Working through substitutions in a minibinder against a Streptomyces DUF1917 domain-containing protein

The starting design is a 72-residue minibinder that lays an edge strand alongside a strand near the target's N-terminus and rests its helix on a largely hydrophobic surface. All structures and outcomes here come from computational prediction, with no experimental check.

Target: MHCTLLSNMRDMEAFDALLSDLVPTDRRAPSQVLDEHWIWAFTPTGYESVPTKWFGKWLLFPPLSLLDSSWGTIRTAIEERRLDYGAKAGTLGHTKEGTDPTRRPICIYTRDWRDTAEVHRTLTVLRDLGFKESLSYKTDEDTRRGRYGKGASTYRAAAASKHLIIPRRTREILDYFHAGREQARRAANARLTCTRSARQR

Starting design: MTSRKKENPNGSTISLDYKIEPDPENPDYISVTVELKKDGKVINAIHVIALKEYADEIGERIEDFADRLFGH

The two are predicted to dock like this:
């Protein structure tokens, strides 16, 4: 049990670290877990990134024969702070109808999908770690909207490539946010408008 | 308590439950409790006292954490 006083907004990063501490580190191999869907790795106490509602994830889909080693590589990268956020692995018990039962997902999170530099840096780390497969990046919104974005990815990377592929639809959305930021910078009262809209869901 | 839940393959339930309420000792503050539960039993918790104007952001951060935790 933990009890902490949080007295001002500057401590919101500490609050995020306390939330991560709720989930005990599970060092079991994901192939040995049958009774839970996911196992997690979070950045150690001293958390360097704050999640936002704009979070997203790179997806790995290792075969079962490589699941444990792939996860071990990611968990170690999180512990060594080569990756800024947490990650989770689908366990042997993580079985969904309509998915390939010989593979399991590993999700590697980023703070804000609109920050293409962060997304690109995370891809670069994954490539430096030796993950050479074609990769897809999805937002939580893509997942929630299922019917519009089924199979669609916010970003992609071709096999072995460190080049971030930005689909046209993603580029258009990013341009919209950029134009809105330019407008807000010039308008005296933009904080009120952006605060209400950006904080919804 | 607000509750975000996920059912595991064996039928057990994991949940993140939280409440944000006025601090009974100081009305300028809120008391925040966040509990991780398995099958209704608290396995970890945090308790935070914060200025009341932070309530919306604390709630948003808890919800974003739950979304990440449960695979949304």
């Amino acid at each position: 049990m933990h009890c902490t006083l949080l007295s001002n907004m500057r401590d919101m990063e500490a609050f995020d670290a306390l939330l991560s501490d709720l989930v005990p580190t599970d060092r079991r191999a994901p192939s040995q877990v049958l009774d839970e869907h996911w196992i997690w790795a979070f950045t150690p106490t001293g958390y360097e990134s704050v999640p936002t509602k704009w979070f997203g994830k790179w997806l790995l889909f290792p075969p079962l024969s490589l699941l444990d080693s792939s996860w071990g590589t990611i968990r170690t990268a999180i512990e060594e702070r080569r990756l800024d956020y947490g990650a989770k692995a689908g366990t042997l018990g993580h079985t969904k109808e309509g998915t390939d039962p010989t593979r399991r997902p590993i999700c590697i999170y980023t703070r804000d999908w609109r920050d293409t530099a962060e997304v690109h840096r995370t891809l670069t780390v994954l490539r430096d770690l030796g993950f050479k497969e074609s990769l897809s990046y999805k937002t939580d919104e893509d997942t929630r909207r299922g019917r519009y974005g089924k199979g669609a990815s916010t970003y992609r990377a071709a096999a072995a490539s460190k080049h971030l592929i930005i689909p046209r639809r993603t580029r258009e959305i990013l341009d919209y946010f950029h134009a809105g930021r330019e407008q807000a910078r010039r308008a005296a009262n933009a904080r009120l408008t952006c605060t209400r809209s950006a904080r919804q869901r | 308590m607000t509750s975000r839940k996920k059912e595991n393959p064996n039928g057990s339930t994991i949940s993140l439950d939280y409440k944000i309420e006025p601090d009974p000792e100081n009305p300028d503050y809120i008391s925040v409790t966040v509990e991780l539960k398995k099958d209704g039993k608290v396995i970890n918790a945090i308790h935070v006292i914060a200025l009341k104007e932070y309530a919306d952001e604390i709630g948003e951060r808890i919800e974003d954490f739950a979304d990440r935790l449960f695979g949304h």

Binder His47 and Ile49 form the backbone hydrogen bonds of that strand pairing. Binder Val34, Ile46, Val48, Ile58, Ile62 and Phe65 cover a patch that includes target Met12, Phe15, Leu19 and Leu22, while an N-terminal hairpin meets the target loop from Asp35 to His37. Every substitution is in the binder, and each variant is compared with the reference, meaning the best design so far.

Changing asparagine 10 to aspartate leaves computed binding about the same. This loop residue still touches target Asp35, now with a like charge. Elsewhere, a salt bridge from binder Lys38 to target Glu36 goes and one from binder Asp67 to target Arg144 appears, so the effects may offset.

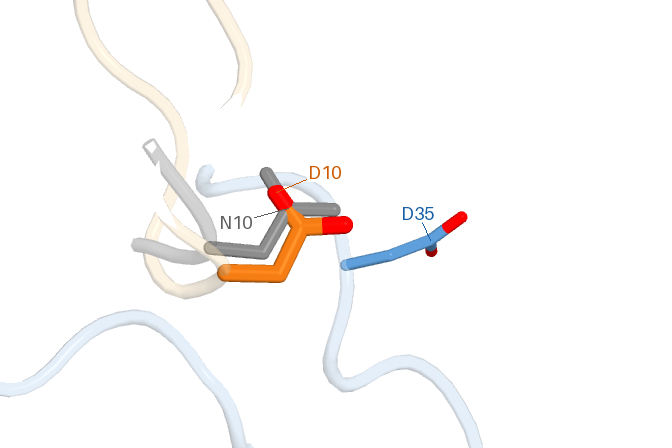
Asparagine 10 to aspartate beside target Asp35, with the old side chain gray, the new one orange and target residues blue. Only one of the repeated predictions is pictured each time, with dashes for its possible hydrogen bonds; the discussion ignores those that don't recur across predictions.

A variant pairing tyrosine 54 to threonine with glutamate 60 to valine ranks level with the reference. On the helix, the smaller Thr54 gives up target Ser7 and Asn8, keeps Met12 and picks up Met9. Position 60 has no stable target contact either way. The large ring seems dispensable here, at least in this combination.

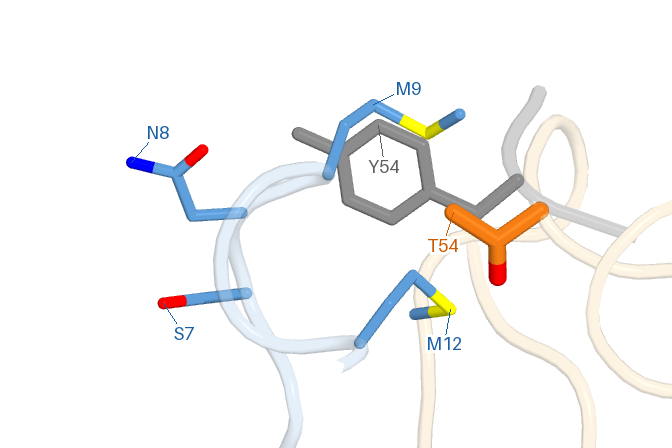
Tyrosine 54 to threonine, with target Ser7, Asn8, Met9 and Met12.

Isoleucine 46 to valine together with aspartate 67 to serine makes no real difference to the ranking. The shorter strand residue retains target Leu18 and Leu22 but loses Leu19. On the helix, Ser67 replaces a like-charge approach to target Asp140 with a hydrogen bond. A packing loss could be cancelling a polar gain, but the two are not separated.

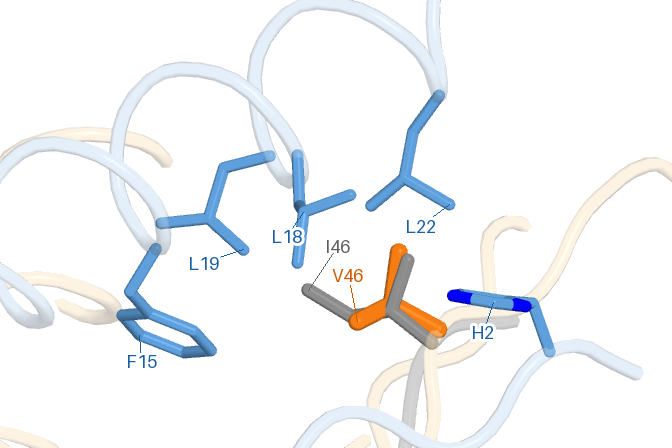
Isoleucine 46 to valine, with target His2, Phe15, Leu18, Leu19 and Leu22.

With glutamate 7 to lysine, predicted binding holds steady. This strand position hydrogen bonds to target His37 through the backbone both before and after, which probably explains why reversing the side chain's charge matters so little.

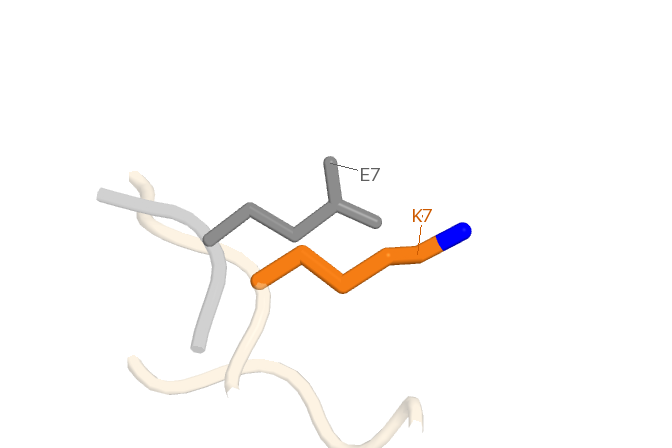
Glutamate 7 to lysine, with no target residue near enough to be drawn.

Phenylalanine 65 to arginine is disfavored by the calculation. The ring extends from the helix onto target Leu19, Ser20, Val23 and Phe42, whereas the arginine variant cannot be placed on the target with confidence. The likely problem is putting a charged group into a mostly nonpolar site.

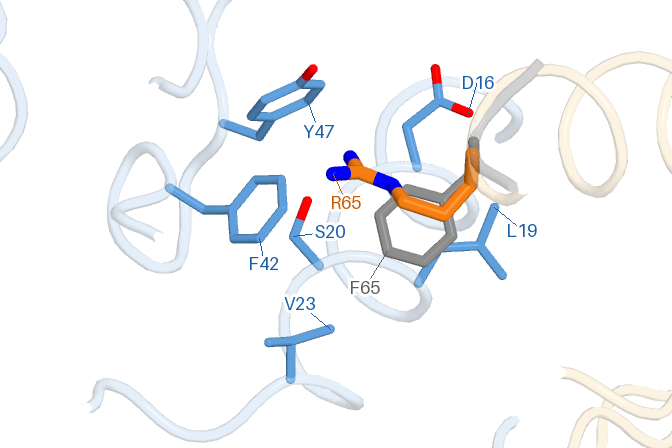
Phenylalanine 65 to arginine, overlaid on the earlier design's pose, with target Asp16, Leu19, Ser20, Val23, Phe42 and Tyr47.

Swapping glutamate 57 to phenylalanine gives much the same computed binding. The glutamate lies against target Met9 and Met12, and the ring keeps only Met12. One helical turn along, binder Arg61 leaves Met12 and hydrogen bonds to the backbone of target Pro51. The added hydrophobic bulk apparently just rearranges the packing.

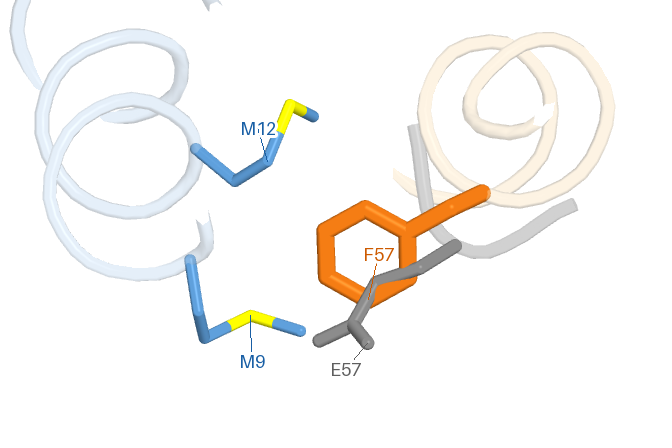
Glutamate 57 to phenylalanine, with target Met9 and Met12.

For histidine 72 to tyrosine, computed binding goes up, and this variant becomes the reference. The C-terminal histidine only grazes target Lys57, Asp140 and Thr143, and the tyrosine makes no consistent contact in this prediction. A larger ring offers more surface to bury, but these contacts do not explain the gain.

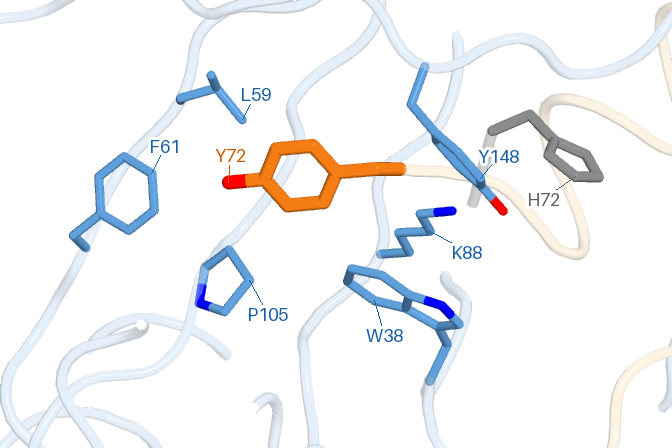
Histidine 72 to tyrosine, with the old binder overlaid on the new pose, near target Trp38, Leu59, Phe61, Lys88, Pro105 and Tyr148.

The variant with arginine 61 to tyrosine is predicted to bind better and takes over as the reference, carrying Tyr72 along. This helix position gives up its salt bridge to target Asp16, stays against Met12 and Phe15, and adds Thr52. A flat, less flexible ring plausibly covers the methionine and phenylalanine well enough to outweigh the lost charge pair.

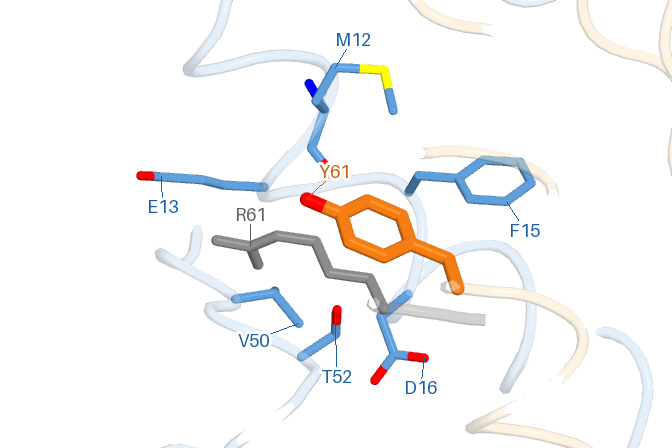
Arginine 61 to tyrosine, with target Met12, Glu13, Phe15, Asp16, Val50 and Thr52.

Valine 48 to arginine ranks lower. From the edge strand, the valine sits against target Leu6 and Phe15, while the arginine leaves both for Thr4 and Leu18. Binder Ile46 also loses target Leu19, and binder Tyr61 loses target Thr52. A long, charged side chain appears to disrupt a spot suited to a compact hydrophobic one.

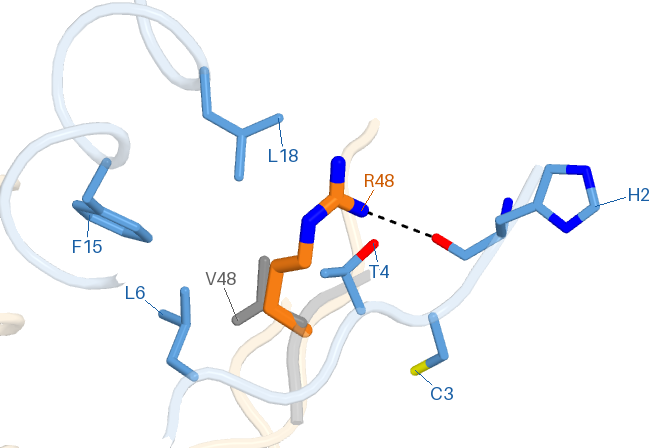
Valine 48 to arginine, with target His2, Cys3, Thr4, Leu6, Phe15 and Leu18.

On changing valine 34 to alanine, computed binding goes down. The valine reaches from the neighboring strand to target Leu19 and Leu22, but alanine merely brushes Leu22. Removing the branches probably leaves the patch underfilled, and a new hydrogen bond from binder Asn44 to the backbone of target Asp21 does not seem to compensate.

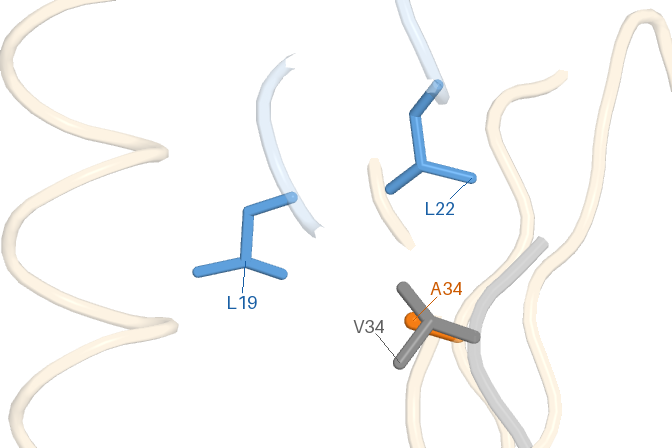
Valine 34 to alanine, with target Leu19 and Leu22.

Combining proline 9 to glutamine with isoleucine 49 to valine gives a variant predicted to bind worse. Val49 preserves the backbone bonds to target Thr4 and Leu6 and the contact with Leu5. The hairpin changes more: Gln9 leaves target Glu36, His37 and Gly93 for Thr95, and binder Glu7 loses its backbone bond to target His37. That points toward the loss of proline's rigidity, although neither substitution is tested alone.

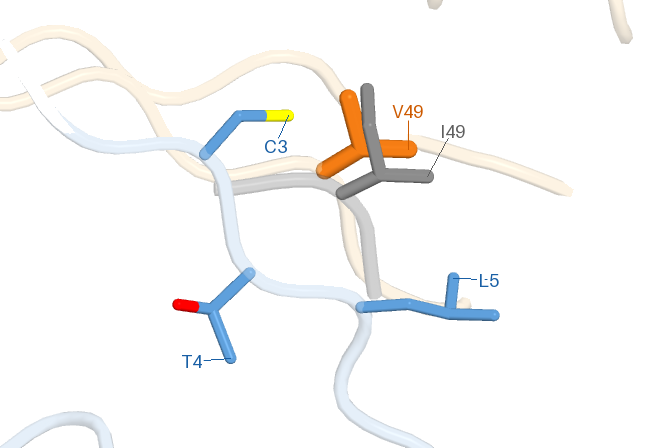
Isoleucine 49 to valine, with target Cys3, Thr4 and Leu5.

Isoleucine 49 to methionine is neither favored nor disfavored. The side chain loses target Leu5, but the backbone bonds to target Thr4 and Leu6 persist. This suggests the position contributes mainly through strand pairing.

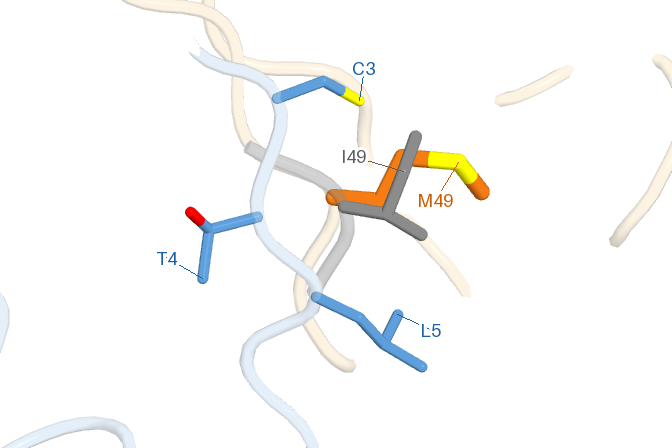
Isoleucine 49 to methionine, with target Cys3, Thr4 and Leu5.

Lengthening aspartate 67 to glutamate lowers computed binding. In the current reference, the aspartate only lightly touches target Arg144. Glutamate reaches target Phe55 and presses against Asp140, so repulsion between the acids is a reasonable explanation. It also fits the earlier tolerance of a short, neutral serine here.

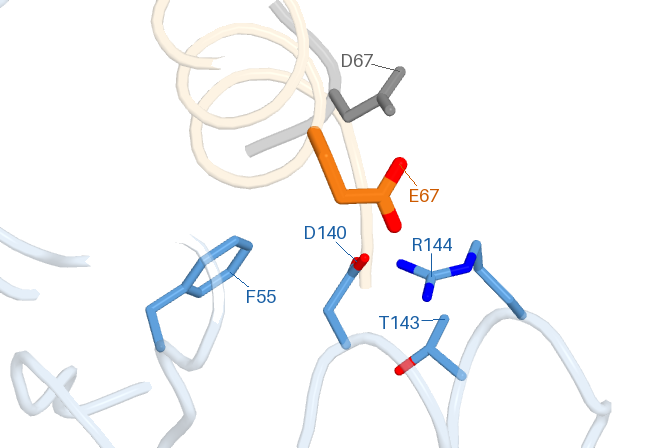
Aspartate 67 to glutamate, with target Phe55, Asp140, Thr143 and Arg144.

The calculation disfavors asparagine 8 to serine. In the hairpin, the asparagine rests against target Asp35 and Glu36, and serine trades that for a hydrogen bond to the Asp35 backbone. The new bond seems to be worth less than the coverage provided by the larger amide.

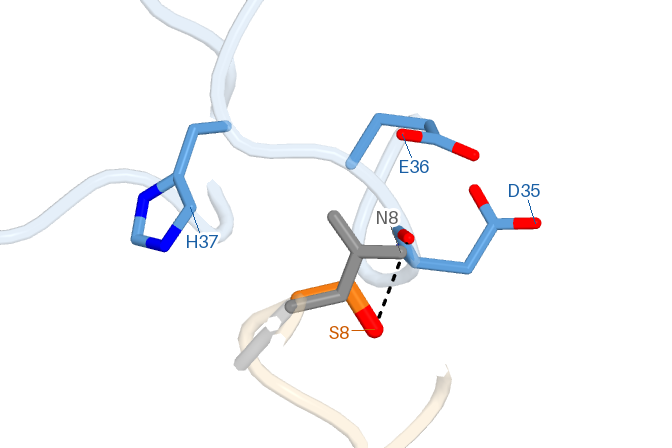
Asparagine 8 to serine, with target Asp35, Glu36 and His37.

Lysine 6 to leucine plus asparagine 10 to aspartate ranks higher, and both are carried into the reference. Leu6 lies against target His37, as the lysine does, and Asp10 again touches target Asp35 despite the like charge. Since Asp10 alone made little difference earlier, a better fit of leucine against the histidine ring is plausible. However, the background has changed and Leu6 is never tested alone, so the gain belongs to the pair.

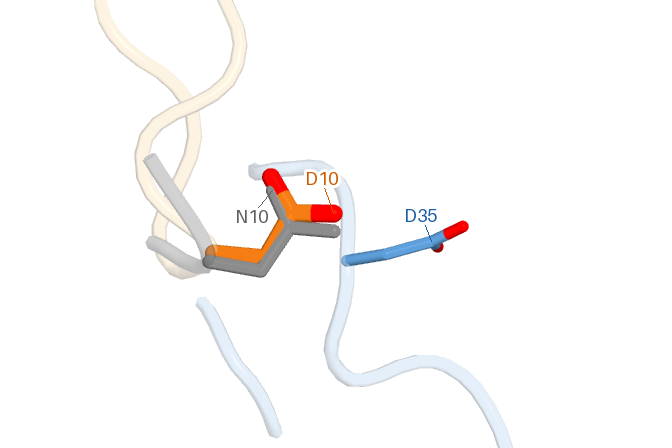
Asparagine 10 to aspartate, beside target Asp35.

Predicted binding is about unchanged by tyrosine 72 to phenylalanine, so tyrosine stays. In this reference, Tyr72 nestles against target Trp38, Phe61, Pro105 and Tyr148 and has a backbone hydrogen bond involving target Thr143. Phenylalanine only skims target Lys57, Lys96 and Thr143. The contacts do not account for the tie, which cautions against relying on any one pose of this terminal residue.

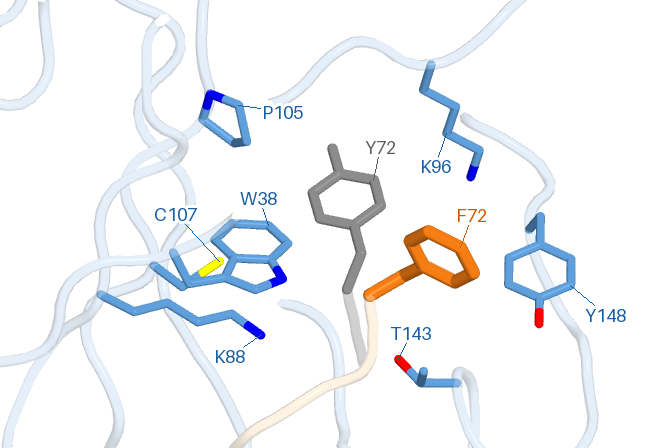
Tyrosine 72 to phenylalanine, with target Trp38, Lys88, Lys96, Pro105, Cys107, Thr143 and Tyr148.

The best design overall carries lysine 6 to leucine, asparagine 10 to aspartate, arginine 61 to tyrosine and histidine 72 to tyrosine. It is predicted to bind far better than the start, with a confidently modelled interface.

Final design: MTSRKLENPDGSTISLDYKIEPDPENPDYISVTVELKKDGKVINAIHVIALKEYADEIGEYIEDFADRLFGY

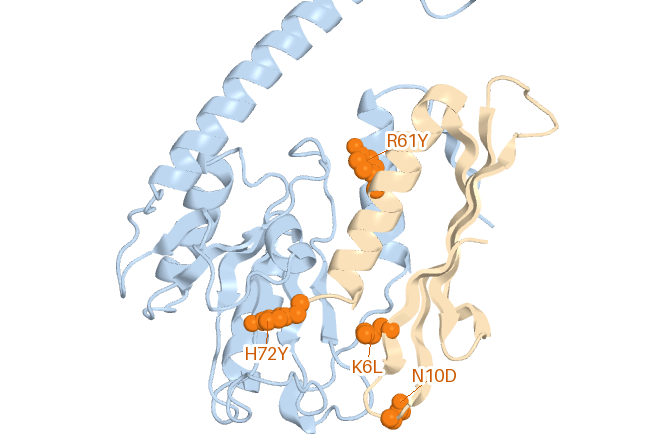
The whole final complex, with the target pale blue, the binder pale orange and the side chains that differ from the start as orange spheres.

For this target, the predictions favor an edge strand paired with target Thr4 and Leu6, next to a well-filled hydrophobic patch. On the binder, that means branched nonpolar side chains at 34 and 48, phenylalanine at 65, and tyrosine at 61 over target Met12 and Phe15. At 72, tyrosine is preferred to histidine and phenylalanine does about as well. In the hairpin, they favor Asn8, the Leu6 and Asp10 pair and, less certainly, Pro9. Binder positions 7, 49 and 57 tolerate some change. What they disfavor is arginine at 48 or 65, shrinking the side chain at 8 or 34, and extending an acid from 67 toward target Asp140.